Client: Which surface of the target does this nanobody cover?

Consultant: A patch where strands, a helical stretch and neighboring loops meet, on a DUF6894 domain-containing protein from Rubellimicrobium rubrum. Every structure and effect here is a computational prediction, judged at the interface rather than measured.

Client: The target sequence is: MPRYFFNIEDDRHLSDQVGVVLPDLEAARVTAVATSGAIIKDHAKRFWPDPNWKMRVTDEQGSIVCDLSFTGTVGAS

The starting nanobody is: QVQLQESGGGLVQPGGSLRLSCAASGLTADAPEMSWYRQAPGKERELVATTFSSGTLRQYADSVKGRFTISRDNAKNTVSLQMNSLKPEDTAVYYCNLELEDDDGLDYYWGQGTQVTVSS

Predicted starting complex, target first:
């Protein structure tokens, strides 16, 4: 089964060096949505100082499987 | 009270290995994120590796890519950092960190630190 790498792209400049083995591209994309949602939920109060959260999923060849972004803006006071 | 205790630091020659461990106590739930930071003399504390309670994702700084492995045991509330192919620039105090979110905000908890020295 293919291996996919889930990279959280933020100011911390970290990368996934282990990856996750999943059946196919569709499974990887569903996993990306579920995982990003759980992380964003768990870090809700950290979101607003930098309201841009991104994840890039790649395969073993480095090809992009999906890009996810979650952004917010605050209204004028 | 949440408390973190690091262990496993020491003096090692370049190319050597060390395994750091961090035990968390006083937790009432799994921490969403547990991480290792390090701080070299005269430098700011930097994030080295992190894990998330959701899923198996692990994230690493580029400076440790391929050399360090973070692992997490939720049942024991421990996080470990396996450090291989150590270099003098890895010399630092290594800190365990965990993040908890409660009704009042986001709380960060830090350990005391464990010294890692890579020198011939």
């Amino acid at each position: 089964m293919p291996r996919y790498f889930f990279n959280i792209e933020d100011d911390r400049h970290l990368s996934d060096q282990v990856g996750v083995v999943l059946p196919d591209l569709e499974a990887a994309r569903v996993t990306a949505v579920a995982t990003s949602g759980a992380i964003i939920k768990d870090h809700a109060k950290r979101f607003w100082p930098d309201p841009n959260w991104k994840m890039r999923v790649t395969d073993e060849q480095g090809s992009i499987v999906c890009d996810l972004s979650f952004t917010g803006t605050v209204g004028a006071s | 009270q949440v408390q973190l205790q690091e262990s496993g630091g020491g003096l090692v020659q370049p190319g050597g290995s060390l395994r750091l461990s961090c035990a968390a106590s006083g937790l009432t739930a799994d921490a969403p994120e547990m991480s290792w930071y390090r701080q070299a003399p005269g430098k700011e504390r930097e994030l080295v590796a992190t894990t998330f309670s959701s899923g198996t994702l692990r994230q690493y700084a580029d400076s440790v890519k391929g050399r360090f492995t973070i692992s997490r045991d939720n049942a024991k509330n421990t996080v470990s950092l396996q450090m291989n192919s150590l270099k003098p620039e890895d010399t630092a105090v290594y800190y365990c960190n965990l993040e908890l979110e409660d009704d009042d905000g986001l709380d960060y908890y830090w350990g005391q630190g464990t010294q890692v020295t890579v020198s011939s």

Consultant: Numbering is sequential along each chain, with no antibody scheme. The start has no reliable modelled placement. It is the first template, the best design so far, against which a mutant is compared.

Client: What happens with D102N and L106Y in CDR3?

Consultant: Predicted binding is far stronger, and this mutant becomes the template. Tyr106 hydrogen-bonds to the target's backbone from Asp42 to Lys45 and rests against His43, Lys45 and Arg46. Asn102 makes a backbone hydrogen bond to target Lys45. Neither substitution can yet take the credit alone.

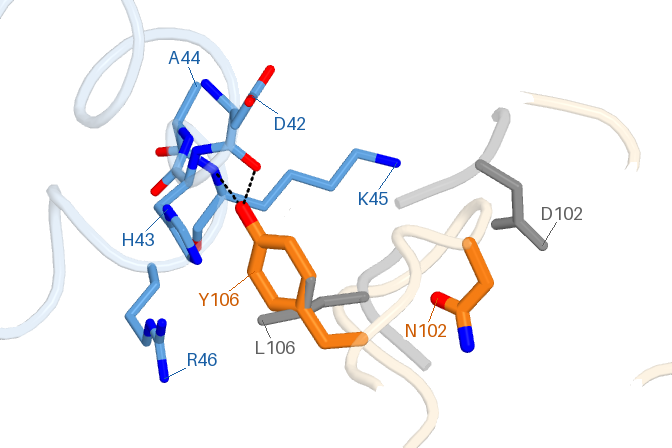
L106Y and D102N near target Asp42 to Arg46, with old side chains gray, new ones orange and target residues blue. Only one of the repeated predictions is pictured each time, with dashes for its possible hydrogen bonds; the description keeps to bonds found in a majority of the models.

Client: And Y106L alone?

Consultant: Predicted affinity decreases sharply. The nanobody again has no dependable placement, so Asn102 is not enough. Leucine lacks the ring and hydroxyl that seem to anchor CDR3 at the end of the target's helix.

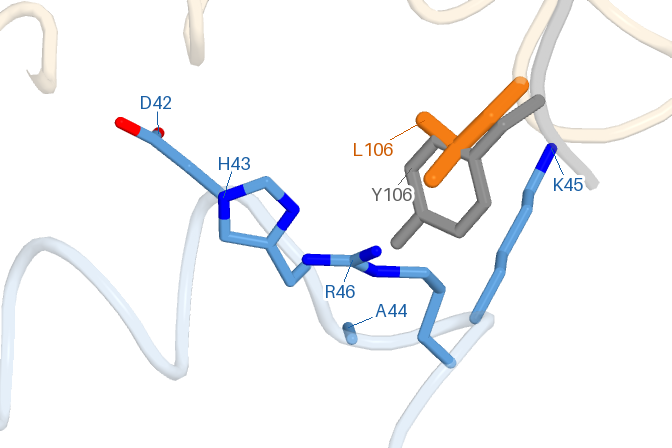
Y106L beside target Asp42 to Arg46.

Client: What about E99V, also in CDR3?

Consultant: It ranks far worse. Glu99 hydrogen-bonds to target His43 and forms a salt bridge with Arg46, whereas valine keeps no consistent contact. This basic patch apparently calls for a carboxylate.

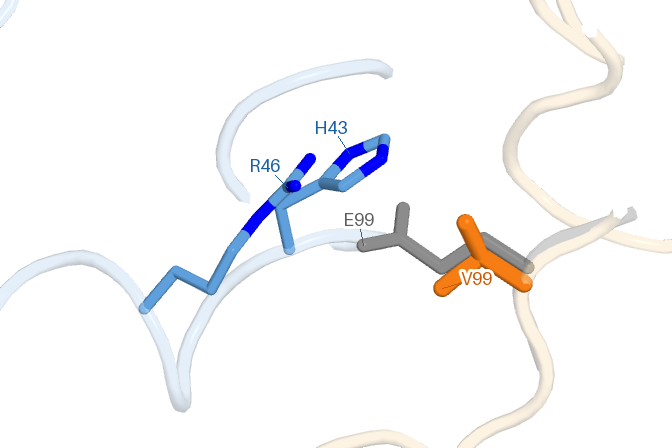
E99V with target His43 and Arg46.

Client: How does S53G fare in CDR2?

Consultant: It is predicted to bind much worse. Ser53 only grazes target Asp42, yet with glycine the placement becomes uncertain. So light a contact hardly explains that; glycine may loosen the loop.

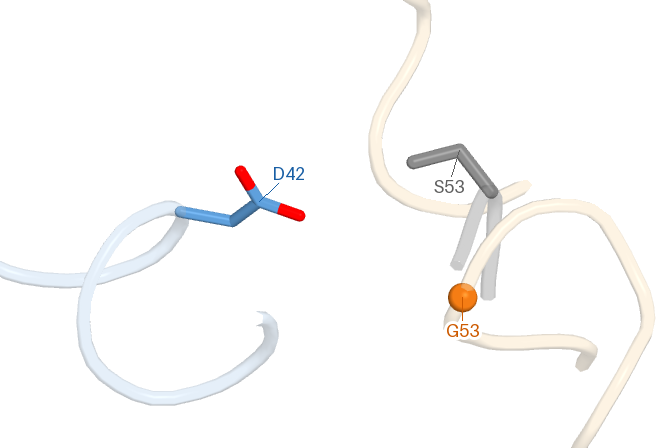
S53G next to target Asp42.

Client: And L57R in the same loop?

Consultant: That is computed to be highly unfavorable. Leu57 nestles against target Phe6, Ile8 and Thr35, and arginine leaves no trustworthy pose. This largely nonpolar spot probably cannot accommodate a long, charged side chain.

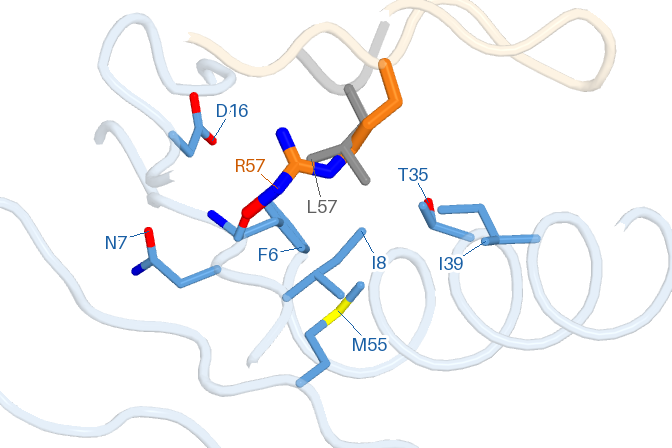
L57R among target Phe6, Ile8, Thr35 and Ile39.

Client: What does Y106A do?

Consultant: Predicted binding is far weaker. Alanine keeps none of the tyrosine's contacts, and the binder's Glu101 and Asp103 lose their bonds to target Lys45. Tyr106 therefore seems to position its CDR3 neighbors too.

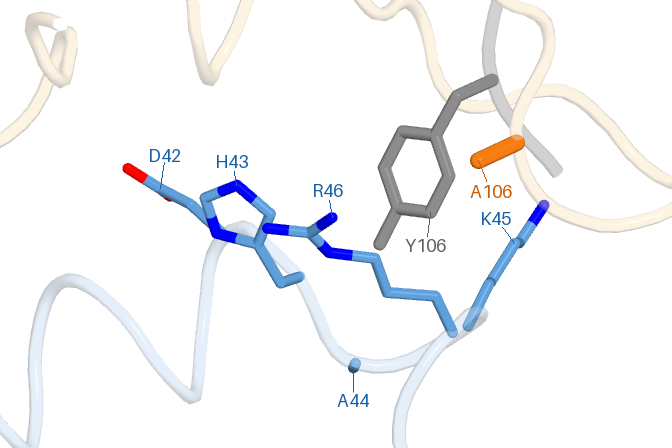
Y106A beside target Asp42 to Arg46.

Client: How about E101D with D103T in CDR3?

Consultant: The mutant ranks worse. Asp101 retains the salt bridge to target Lys45 but not the glutamate's packing against it. Thr103 merely brushes that lysine, where Asp103 has a backbone hydrogen bond. Either substitution could be responsible.

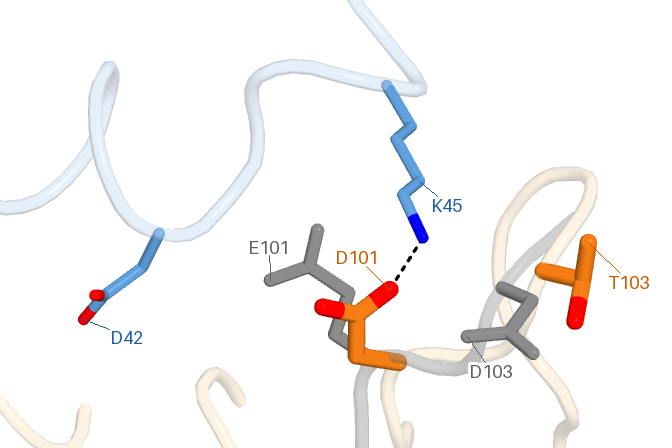
E101D and D103T near target Asp42 and Lys45.

Client: What of R58V in CDR2?

Consultant: Predicted affinity decreases greatly. Arg58 lies against target Val18, which valine hardly reaches. The binder's Gln59 also loses its hydrogen bond to the backbone of target Ile8, so a branched side chain here may disturb its neighbors.

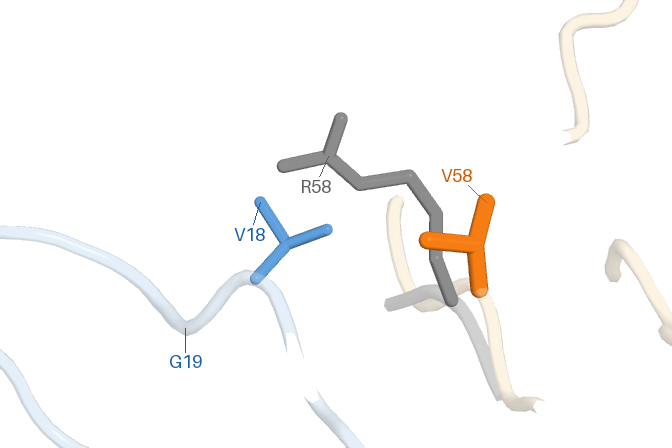
R58V near target Val18 and Gly19.

Client: And L57I?

Consultant: It is predicted to bind better and becomes the template. Isoleucine keeps the contacts with target Phe6, Ile8 and Thr35 and adds Ile39, suggesting that its shape fits this nonpolar spot more closely. The binder's Lys65 also gains a backbone hydrogen bond to target Gln17.

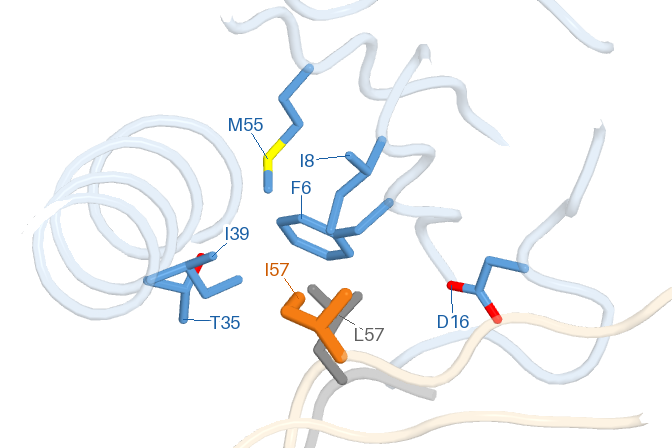
L57I among target Phe6, Ile8, Thr35 and Ile39.

Client: What comes of R58Y?

Consultant: Predicted binding is weaker. In this template, Arg58 leans on target Val18 and hydrogen-bonds to the backbone of Gly19. Tyrosine does neither and only skims Ser15 and Asp16.

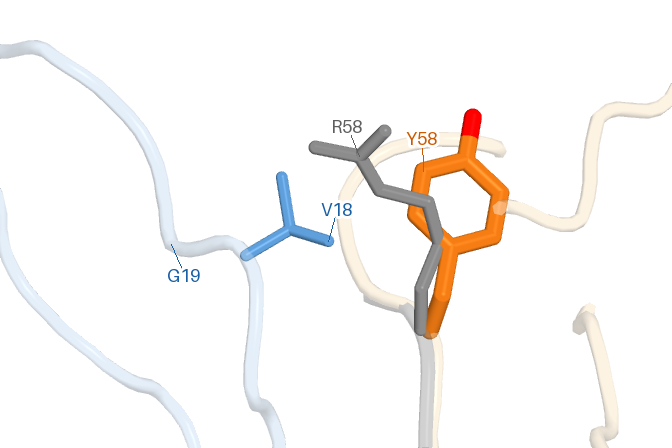
R58Y near target Val18 and Gly19.

Client: And T50W in CDR2?

Consultant: It is computed to be unfavorable. Thr50 scarcely meets target Arg12 and Leu14, while tryptophan presses against Ile8 and Arg12. However, the binder's Glu33 loses its salt bridge to Arg12, and its Phe52 shifts from target Ile8 and His43 toward Ala38. The bulky ring appears to displace useful contacts.

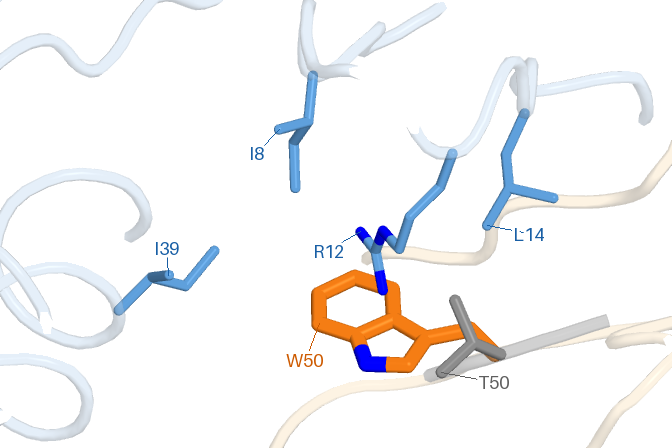
T50W with target Ile8, Arg12, Leu14 and Ile39.

Client: How does R58Q compare?

Consultant: It ranks worse. Glutamine can donate hydrogen bonds, but it reproduces neither the arginine's bond to target Gly19 nor its contact with Val18, and sits only loosely by Ser15 and Asp16.

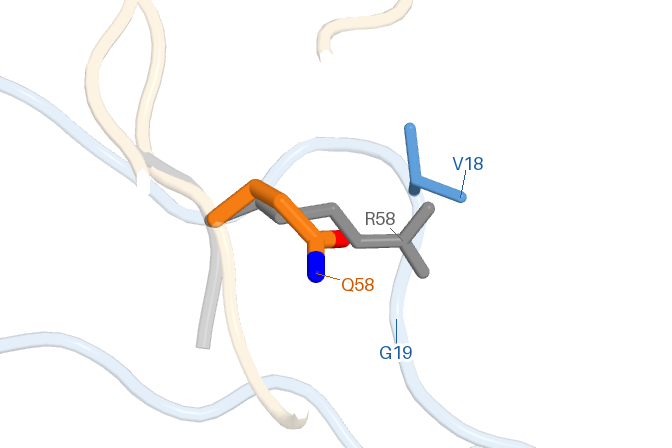
R58Q near target Val18 and Gly19.

Client: And R58G?

Consultant: Predicted affinity increases greatly, making this the template. Glycine also gives up the arginine's contacts, and Ile57 loses touch with target Ile8 and Ile39. But framework Tyr60 now meets target Asp16, and framework Thr69 meets Val18. Having no side chain may let the framework settle onto this loop, whereas valine, tyrosine and glutamine lose the arginine's contacts without that compensation.

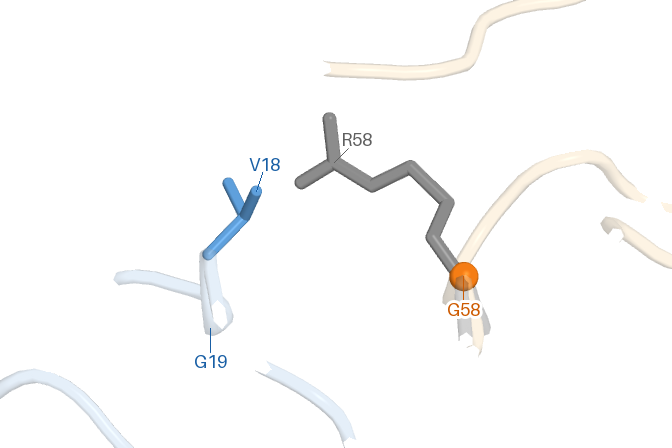
R58G near target Val18 and Gly19.

Client: What about S53A together with G58R?

Consultant: That mutant is predicted to bind far worse. Ser53 hydrogen-bonds to target Asp42 in this template, which alanine's methyl group cannot do. With arginine back at 58, Tyr60 and Thr69 lose their contacts with target Asp16 and Val18. Both substitutions plausibly contribute.

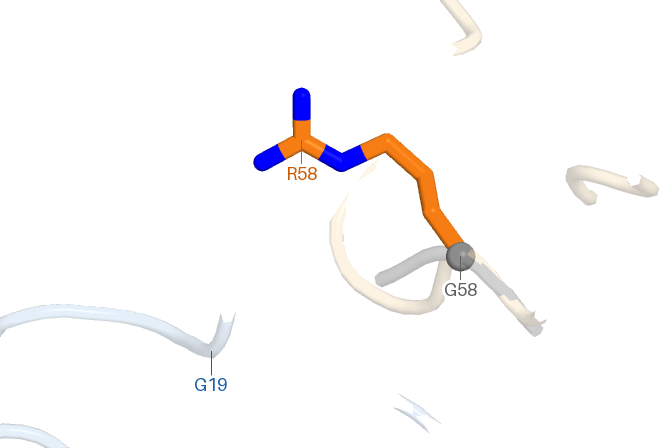
G58R near target Gly19.

Client: And G58N with Y106L?

Consultant: It ranks far worse. Asn58 makes only glancing contact, and the same framework contacts vanish. Leu106 touches just target Arg46, without the tyrosine's hydrogen bonds, and Glu101 loses its salt bridge to target Lys45. The loss cannot be apportioned between the substitutions.

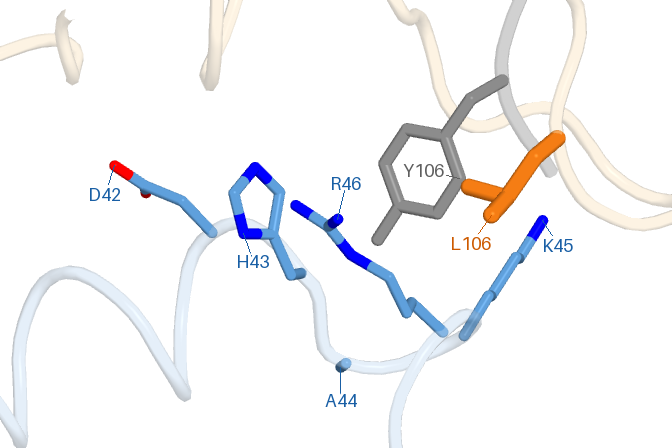
Y106L beside target Asp42 to Arg46.

Client: What does E101D do alone?

Consultant: Predicted affinity is essentially unchanged, and the template stays. Aspartate keeps the salt bridge to target Lys45, though the packing against it and Asp103's backbone hydrogen bond are lost. Charge seems to matter more than length here. The earlier paired loss may thus stem from D103T or the combination, although that template differs.

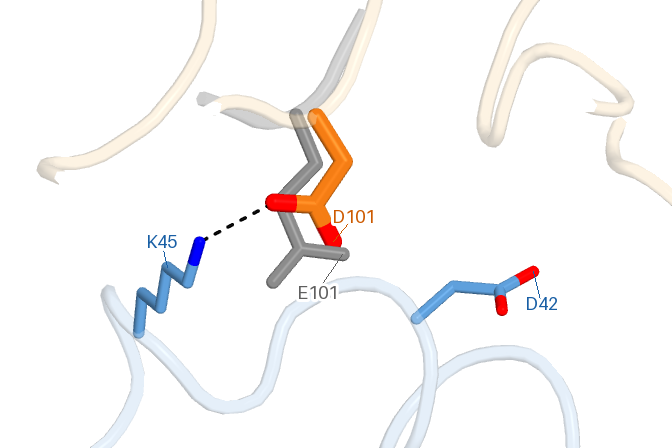
E101D near target Asp42 and Lys45.

Client: Which design is best overall?

Consultant: The one carrying L57I, R58G, D102N and L106Y. It ranks far better than the start, with a confidently predicted interface.

Its sequence is: QVQLQESGGGLVQPGGSLRLSCAASGLTADAPEMSWYRQAPGKERELVATTFSSGTIGQYADSVKGRFTISRDNAKNTVSLQMNSLKPEDTAVYYCNLELENDDGYDYYWGQGTQVTVSS

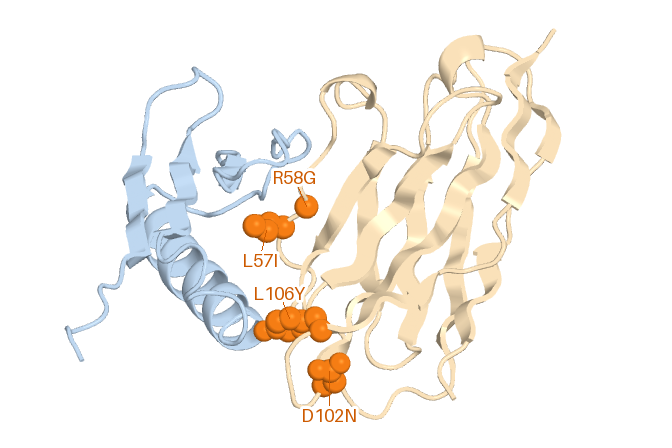
The whole final complex, target pale blue and binder pale orange, with side chains that differ from the start as orange spheres.

Client: So what does this target want from a binder?

Consultant: At target Asp42 to Arg46, the predictions favor tyrosine at binder position 106, offering both packing and hydrogen bonds to the backbone. They favor acidic partners for the basic residues: Glu99 for target His43 and Arg46, and glutamate or aspartate at 101 for Lys45. In the final model, the binder's Glu33 also pairs with target Arg12 and Arg46, and its Ser53 bonds to Asp42. Asn102 contacts target Lys45, but its own benefit is unproven.

The target's Phe6, Ile8, Thr35 and Ile39 suit nonpolar side chains, supplied by Phe52 and Ile57, while the binder's Gln59 bonds to the strand backbone. Glycine is favored at 58, apparently letting framework Tyr60 and Thr69 lie against the target's loop from Ser15 to Val18.

The predictions argue against leucine or alanine at 106, valine at 99, glycine at 53, arginine at 57, tryptophan at 50, and any of the side chains tried at 58 in place of glycine.